Substitutions in a minibinder against a TfoX/Sxy family protein

A phenylalanine sits in a loop of the TfoX/Sxy family protein from Pseudorhodobacter sp., its aromatic ring sharing a stretch of surface with several methionines, lysines and arginines. This protein is the target, and the binder is a helical minibinder of 63 residues. Every verdict on binding here comes from a computed assessment of a predicted structure, so neither structures nor outcomes are measured.

Target sequence: MAYNEDALQLLRNDLAALPVVEKKMFGALCFMLHGNMLCGAQPNGALFRTSPDDYATALAIAGASPMCMGKDRQMKGFVECDMDALQDDTQRAAFLSLSLSFVNSLPPK

Starting binder sequence: GDDDEEDEDNVQMFSALVEYLYATSKSPEEFLEGVKEVYEKYGLDPENKRYRKVVEKYERKLQ

This is the structural model for those sequences.
């Protein structure tokens, strides 16, 4: 399975009031807001897009981990969380707040 | 998955990642290493012309 169905449903519920569009990207189910990627459901949790300024704050949320390329390249602006963190309403809301703050600051595409 | 539909969305996500690498890389060599890591992470074909066009666009800007 390319994404966790429980992760997807949690994100759908939280985002139900926003005009998000769902797209499959690299096997994950991503939520787009005004043409910008906001977050996505992955097999073992979720991916959240944040600003570079908020990256350290996002990583401090319990259950957060960097999105890495190769051995050592952290993609600063993308944070992953596991299902335990995603199932916690407070942690999930904290990730979403940072993602929404960033994506709402971007021009629509 | 359904390759035709996902190909366009995959290229869009790939472009966003490559743009990030362009903004954060200090040399063409560092940029291309990052692109290789993206190919490896997602099992993408580096010979795919649509991905190569995106990479070449940003590589030229670093010269």
């Amino acid at each position: 399975m390319a994404y966790n169905e429980d992760a997807l449903q949690l994100l759908r519920n939280d985002l139900a009031a926003l005009p998000v569009v769902e797209k499959k990207m690299f096997g994950a189910l991503c939520f787009m807001l005004h043409g910008n990627m906001l977050c996505g459901a992955q097999p073992n949790g979720a991916l959240f897009r944040t600003s570079p300024d908020d990256y350290a704050t996002a990583l401090a949320i319990a259950g957060a981990s960097p999105m890495c390329m190769g051995k050592d390249r952290q993609m600063k602006g993308f944070v992953e969380c596991d299902m335990d963190a995603l199932q916690d309403d407070t942690q999930r809301a904290a990730f979403l707040s940072l993602s929404l703050s960033f994506v709402n600051s971007l021009p629509p595409k | 998955g359904d390759d035709d539909e996902e190909d366009e969305d995959n290229v869009q996500m790939f472009s966003a990642l490559v743009e990030y690498l362009y903004a954060t890389s200090k040399s063409p060599e560092e940029f291309l290493e990052g692109v290789k890591e993206v190919y490896e992470k997602y099992g993408l074909d580096p010979e795919n012309k649509r991905y190569r066009k995106v990479v070449e666009k940003y590589e030229r800007k670093l010269q």

Each mutant is made from the running best and compared with it. Substitutions are always in the binder.

The first mutant, N10->D, comes out behind the starting design in the prediction. It replaces a neutral amide in helix 1 with a carboxylate of nearly the same shape. Neither design is placed on the target with confidence, so there are no contacts to explain the difference, and N10 stays.

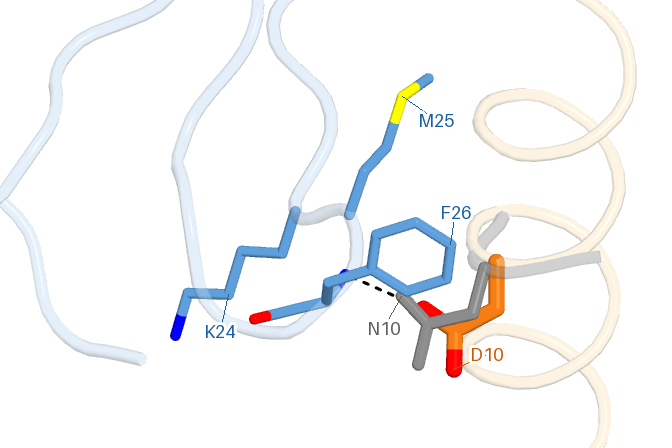
N10->D is shown with target K24, M25 and F26, with the old side chain gray, the new one orange and the target's residues blue. Each close-up shows one of several predicted models, with close polar atoms joined by dashes; the text goes by what most predictions agree on, which may be fewer bonds.

T24->V is favored by the calculation and becomes the running best. In helix 1, a methyl group takes the place of the threonine hydroxyl, and the binder now has a credible modelled position on the target. V24 itself makes no consistent contact there, so the benefit may be indirect, perhaps through the binder's own packing.

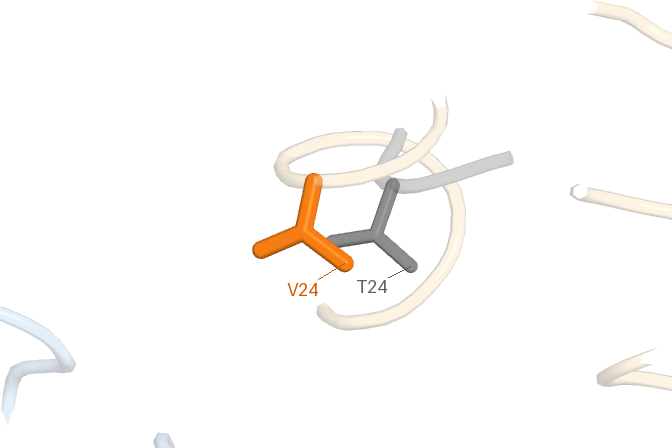
T24->V is shown with no target residue close enough to be drawn.

L17->M is inferior by the score and is dropped. In the running best, L17 reaches from helix 1 to target M67, M69, M75 and F78, whereas the mutant has no reliable placement. Methionine is also hydrophobic, so the branched, less flexible shape of leucine may be what suits these pliable target side chains.

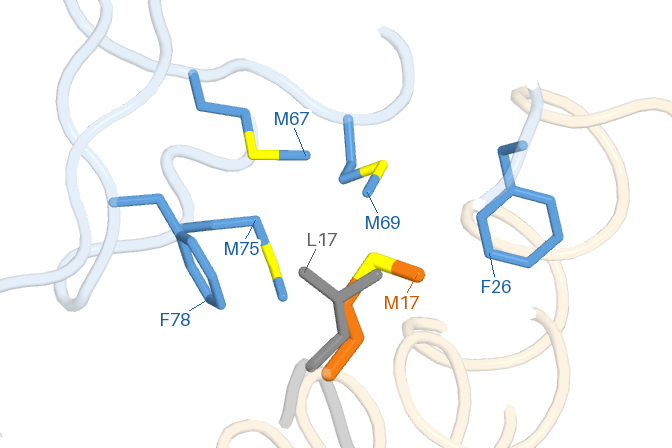
L17->M is shown among target F26, M67, M69, M75 and F78.

With Y42->I, the binder is less likely to bind, by the model. Y42 in helix 2 lies against target F26 and M69, and with isoleucine the predicted arrangement becomes uncertain. A broad ring can plausibly reach both partners where a shorter, branched side chain cannot. Tyrosine is kept.

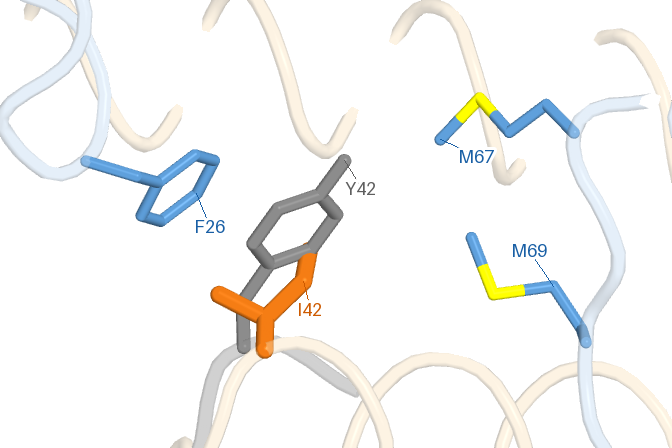
Y42->I is shown beside target F26, M67 and M69.

The calculation disfavors E37->N, also in helix 2. E37 rests against target M69 and G70 and forms a salt bridge with target R73, while the mutant cannot be docked with confidence. Asparagine is shorter and uncharged, and may give up those interactions without offering anything in return. The running best is unchanged.

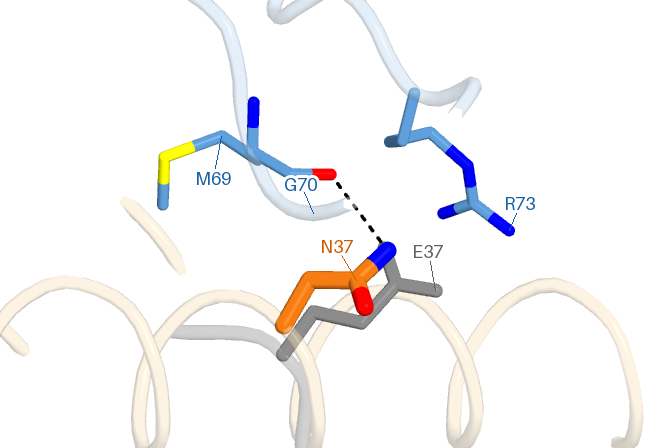
E37->N is shown with target M69, G70 and R73.

L44->F comes out far behind in the prediction. L44, in a binder loop, touches target F26, and the model finds no dependable complex once it is replaced. Two aromatic rings can pair well, but only with room and a suitable angle, which this loop may not provide. Leucine stays.

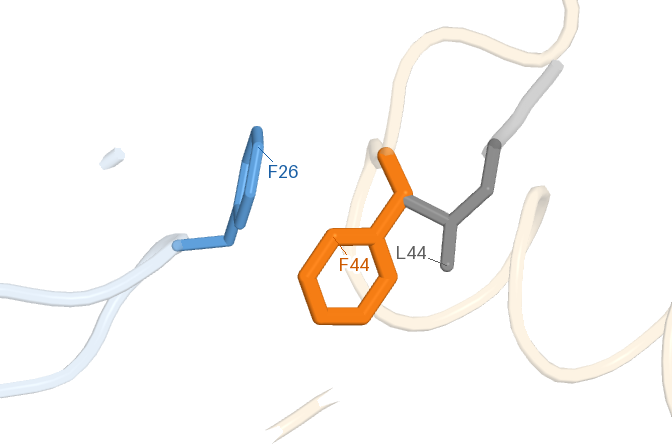
L44->F is shown next to target F26.

G34->W ranks as inferior by the score. The helix 2 glycine only grazes target R73, and the tryptophan mutant has no well-defined position on the target. Since there is little contact to lose, the likelier problem is that the large indole crowds the interface or the binder's own fold. It is not carried forward.

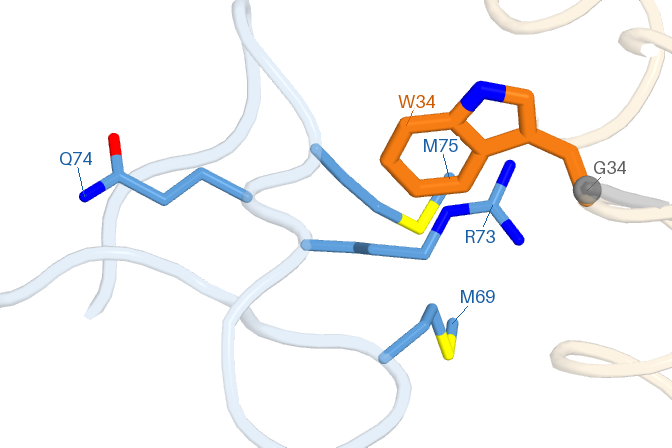
G34->W is shown near target M69, R73, Q74 and M75.

Q12->R is disfavored by the calculation. Q12 in helix 1 hydrogen bonds to target K23 and lies along target M25 and M32; with arginine, the placement is uncertain. The glutamine amide can accept a hydrogen bond from lysine, whereas arginine would probably set one positive charge against another. Q12 is retained.

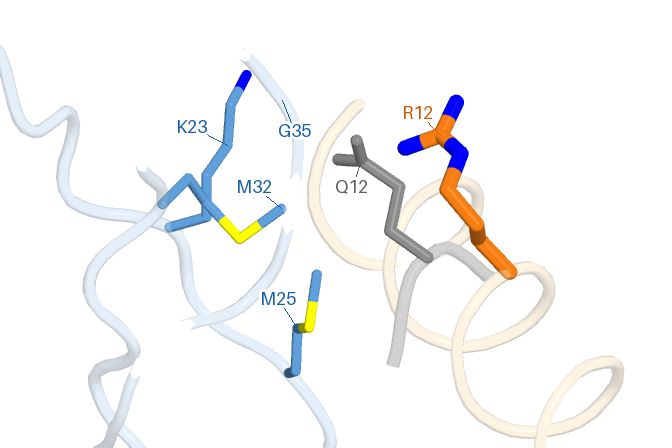
Q12->R is shown with target K23, M25, M32 and G35.

M13->F makes the design far more likely to bind, by the model. M13 in helix 1 contacts target M25, F26 and M37. Phenylalanine keeps these partners and also reaches target C30 and L47. Elsewhere, binder A16 gains contact with target M37, and binder L21 loses contact with target R73. The flat, rigid ring appears to fill a hydrophobic pocket more completely than methionine does. F13 joins V24 in the running best.

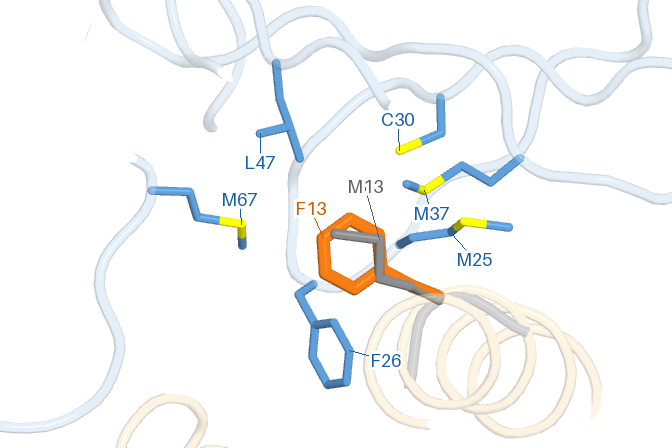
M13->F is shown among target M25, F26, C30, M37, L47 and M67.

The double mutant D9->N + Y20->N comes out ahead in the prediction. Both positions are in helix 1. D9 touches target K23 and forms a salt bridge with it. N9 gives up the charge pairing but stays against K23, adds target M25 and hydrogen bonds to the backbone of target K24. Y20 spreads over target P52, M75, K76, G77 and F78, with a hydrogen bond to the K76 backbone. The smaller N20 keeps that bond and the contacts with P52 and F78, and adds hydrogen bonds to target R49 and the backbone of target T50.

Other contacts shift too. The backbone of binder A16 gains a hydrogen bond to target R49, and binder V24 and K41 meet target K76 and M67, respectively. Binder A16, L17 and E37 lose their respective contacts with target M37, M69 and G70. The added hydrogen bonds may outweigh what is lost, but neither substitution is tested alone, so neither can take the credit. Both are carried forward.

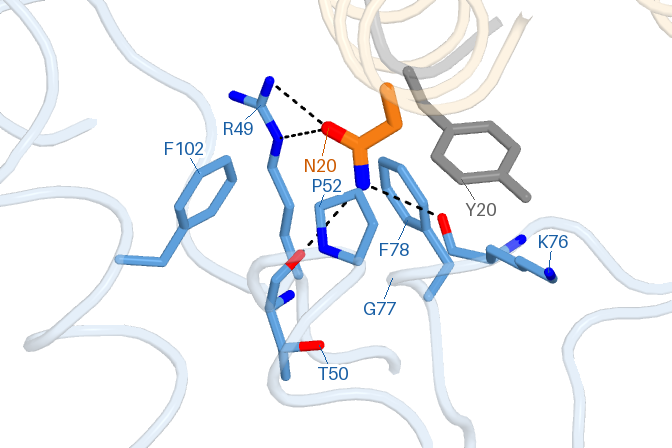
Y20->N is shown with target R49, T50, P52, K76, G77, F78 and F102.

E33->A is about level with the running best by the score. E33 in helix 2 only brushes target R73, and alanine has no lasting contact. The backbone hydrogen bond from binder A16 to target R49 also disappears, with little apparent cost. The glutamate side chain seems to contribute little, but with nothing gained, E33 remains.

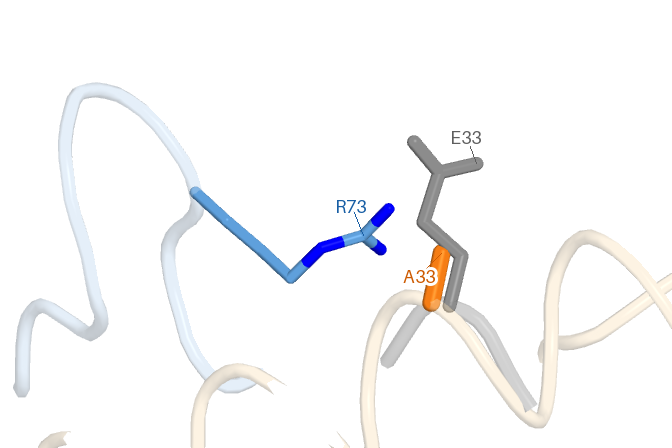
E33->A is shown beside target R73.

By the model, L21->A + Y51->H is less likely to bind. Position 21 in helix 1 touches target M75 as either leucine or alanine. Y51 in helix 3 has a marginal contact with target F26, which histidine does not maintain. Elsewhere, binder F13 loses target M67, and binder L17 loses target M67 and M75. The original residues may help to hold the hydrophobic face in position, though the effects of the two substitutions cannot be separated. Neither is kept.

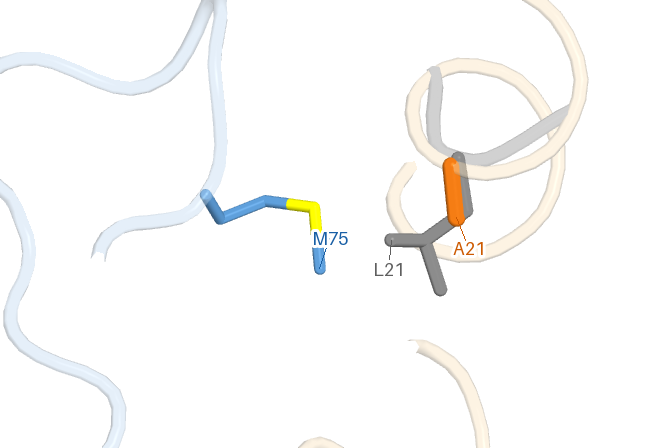
L21->A is shown next to target M75.

E19->K is strongly disfavored by the calculation. E19 in helix 1 forms salt bridges with target R49 and K109, and the lysine mutant yields no trustworthy complex. Reversing the charge probably turns attraction to this basic patch into repulsion. E19 stays.

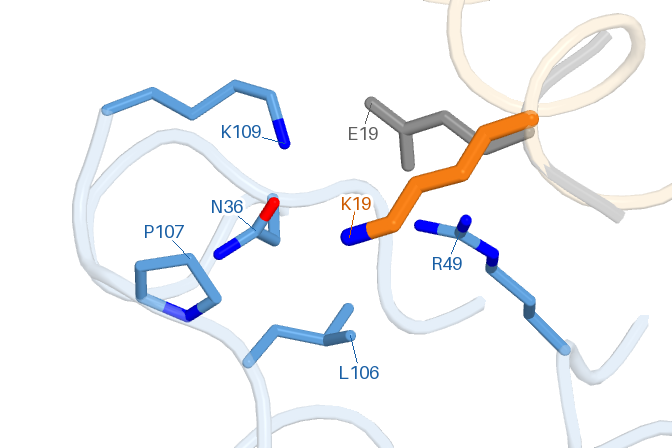
E19->K is laid onto the earlier design's pose, with target N36, R49, L106, P107 and K109.

E6->D leaves the prediction essentially unchanged. E6 in helix 1 skims target K24, F26 and G27, and the shorter aspartate keeps the charge but makes no regular contact. These glancing interactions appear to count for little, and the running best keeps E6.

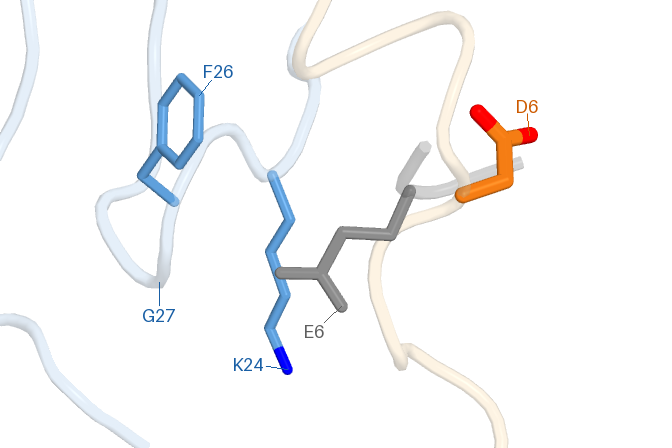
E6->D is shown near target K24, F26 and G27.

E37->P is superior by the score and enters the running best. E37 at this stage lies against target M69 and R73, with a salt bridge to the latter, and proline keeps only the M69 contact. Binder L17 regains target M69, while binder L21 loses target M75 and binder Y42 loses target M67.

Proline usually disturbs a helix, so this result deserves attention. Its nonpolar ring may suit target M69, or it may adjust helix 2 in a way that improves nearby packing. Asparagine also removes the charge yet comes out behind in an earlier design, so charge alone does not explain both outcomes.

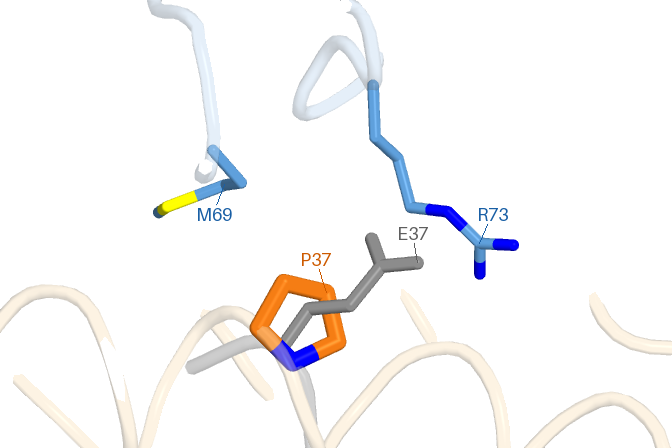
E37->P is shown with target M69 and R73.

F13->D falls far behind in the prediction and is discarded. F13 is surrounded by target M25, F26, C30, M37, L47 and M67, and with aspartate the model cannot settle on a placement. Burying a small, charged group among nonpolar side chains is costly. Together with the gain from methionine to phenylalanine, this suggests that the pocket rewards hydrophobic bulk.

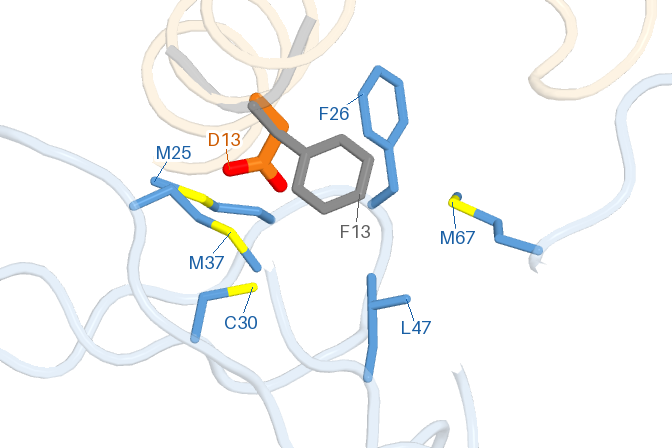
F13->D is laid onto the earlier design's pose, with target M25, F26, C30, M37, L47 and M67.

N10->D, tried again on the present running best, comes out about even in the prediction. Both side chains touch target F26 and hydrogen bond to its backbone. Target R73 gains a salt bridge with binder E33 and a contact with binder P37, while binder Q12 loses target M32. N10 is kept. The same substitution is disfavored in the starting design, so its effect seems to depend on the rest of the binder.

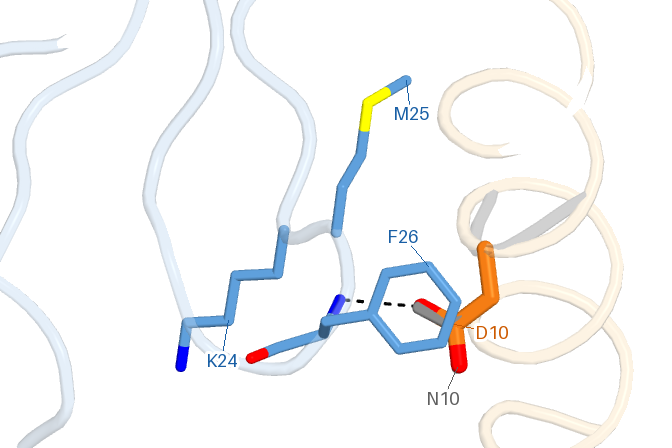
N10->D is shown with target K24, M25 and F26.

The best design overall carries D9->N + M13->F + Y20->N + T24->V + E37->P. It comes out far ahead of the starting design in the prediction, and its interface is modelled with confidence.

Final binder sequence: GDDDEEDENNVQFFSALVENLYAVSKSPEEFLEGVKPVYEKYGLDPENKRYRKVVEKYERKLQ

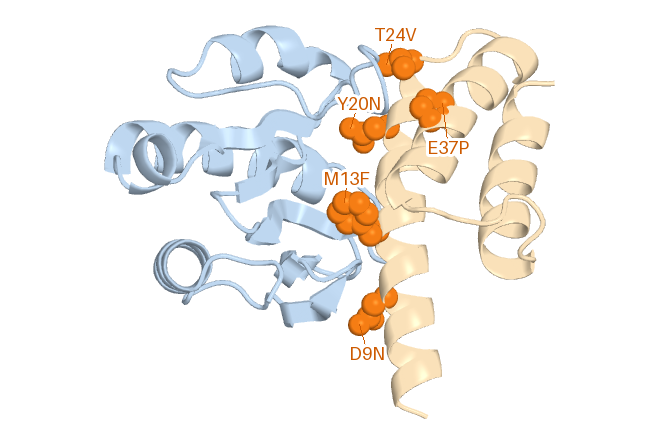
The whole final complex is shown with the target pale blue, the binder pale orange and the side chains that differ from the start as orange spheres.

Against this target, the predictions favor a helix with a hydrophobic center and polar residues on either side. At the center, they favor phenylalanine at binder position 13 for the pocket around target M25, F26, C30, M37 and L47, and leucine at 17 for target M67, M69, M75 and F78. Binder Y42 and L44 add cover for target F26, and binder P37, V38 and K41 gather around target M69. Valine is preferred to threonine at 24 and lies against target P52 in the final model.

On the polar flanks, the predictions favor an acidic residue at binder position 19, facing target R49 and K109, and glutamine at 12 to hydrogen bond with target K23. Asparagines at 9 and 20, favored as a pair, bond to the target backbone. Binder positions 6 and 33 tolerate the substitutions tried, as does 10 in the final design.

The calculation argues most strongly against a negative charge at binder position 13, a positive charge at 19 and phenylalanine at 44. It also disfavors arginine at 12, methionine at 17, tryptophan at 34, asparagine at 37, isoleucine at 42, and shrinking 21 and 51 together. Hydrophobic character alone is not enough in these predictions: each side chain also needs a shape that suits its patch of the target.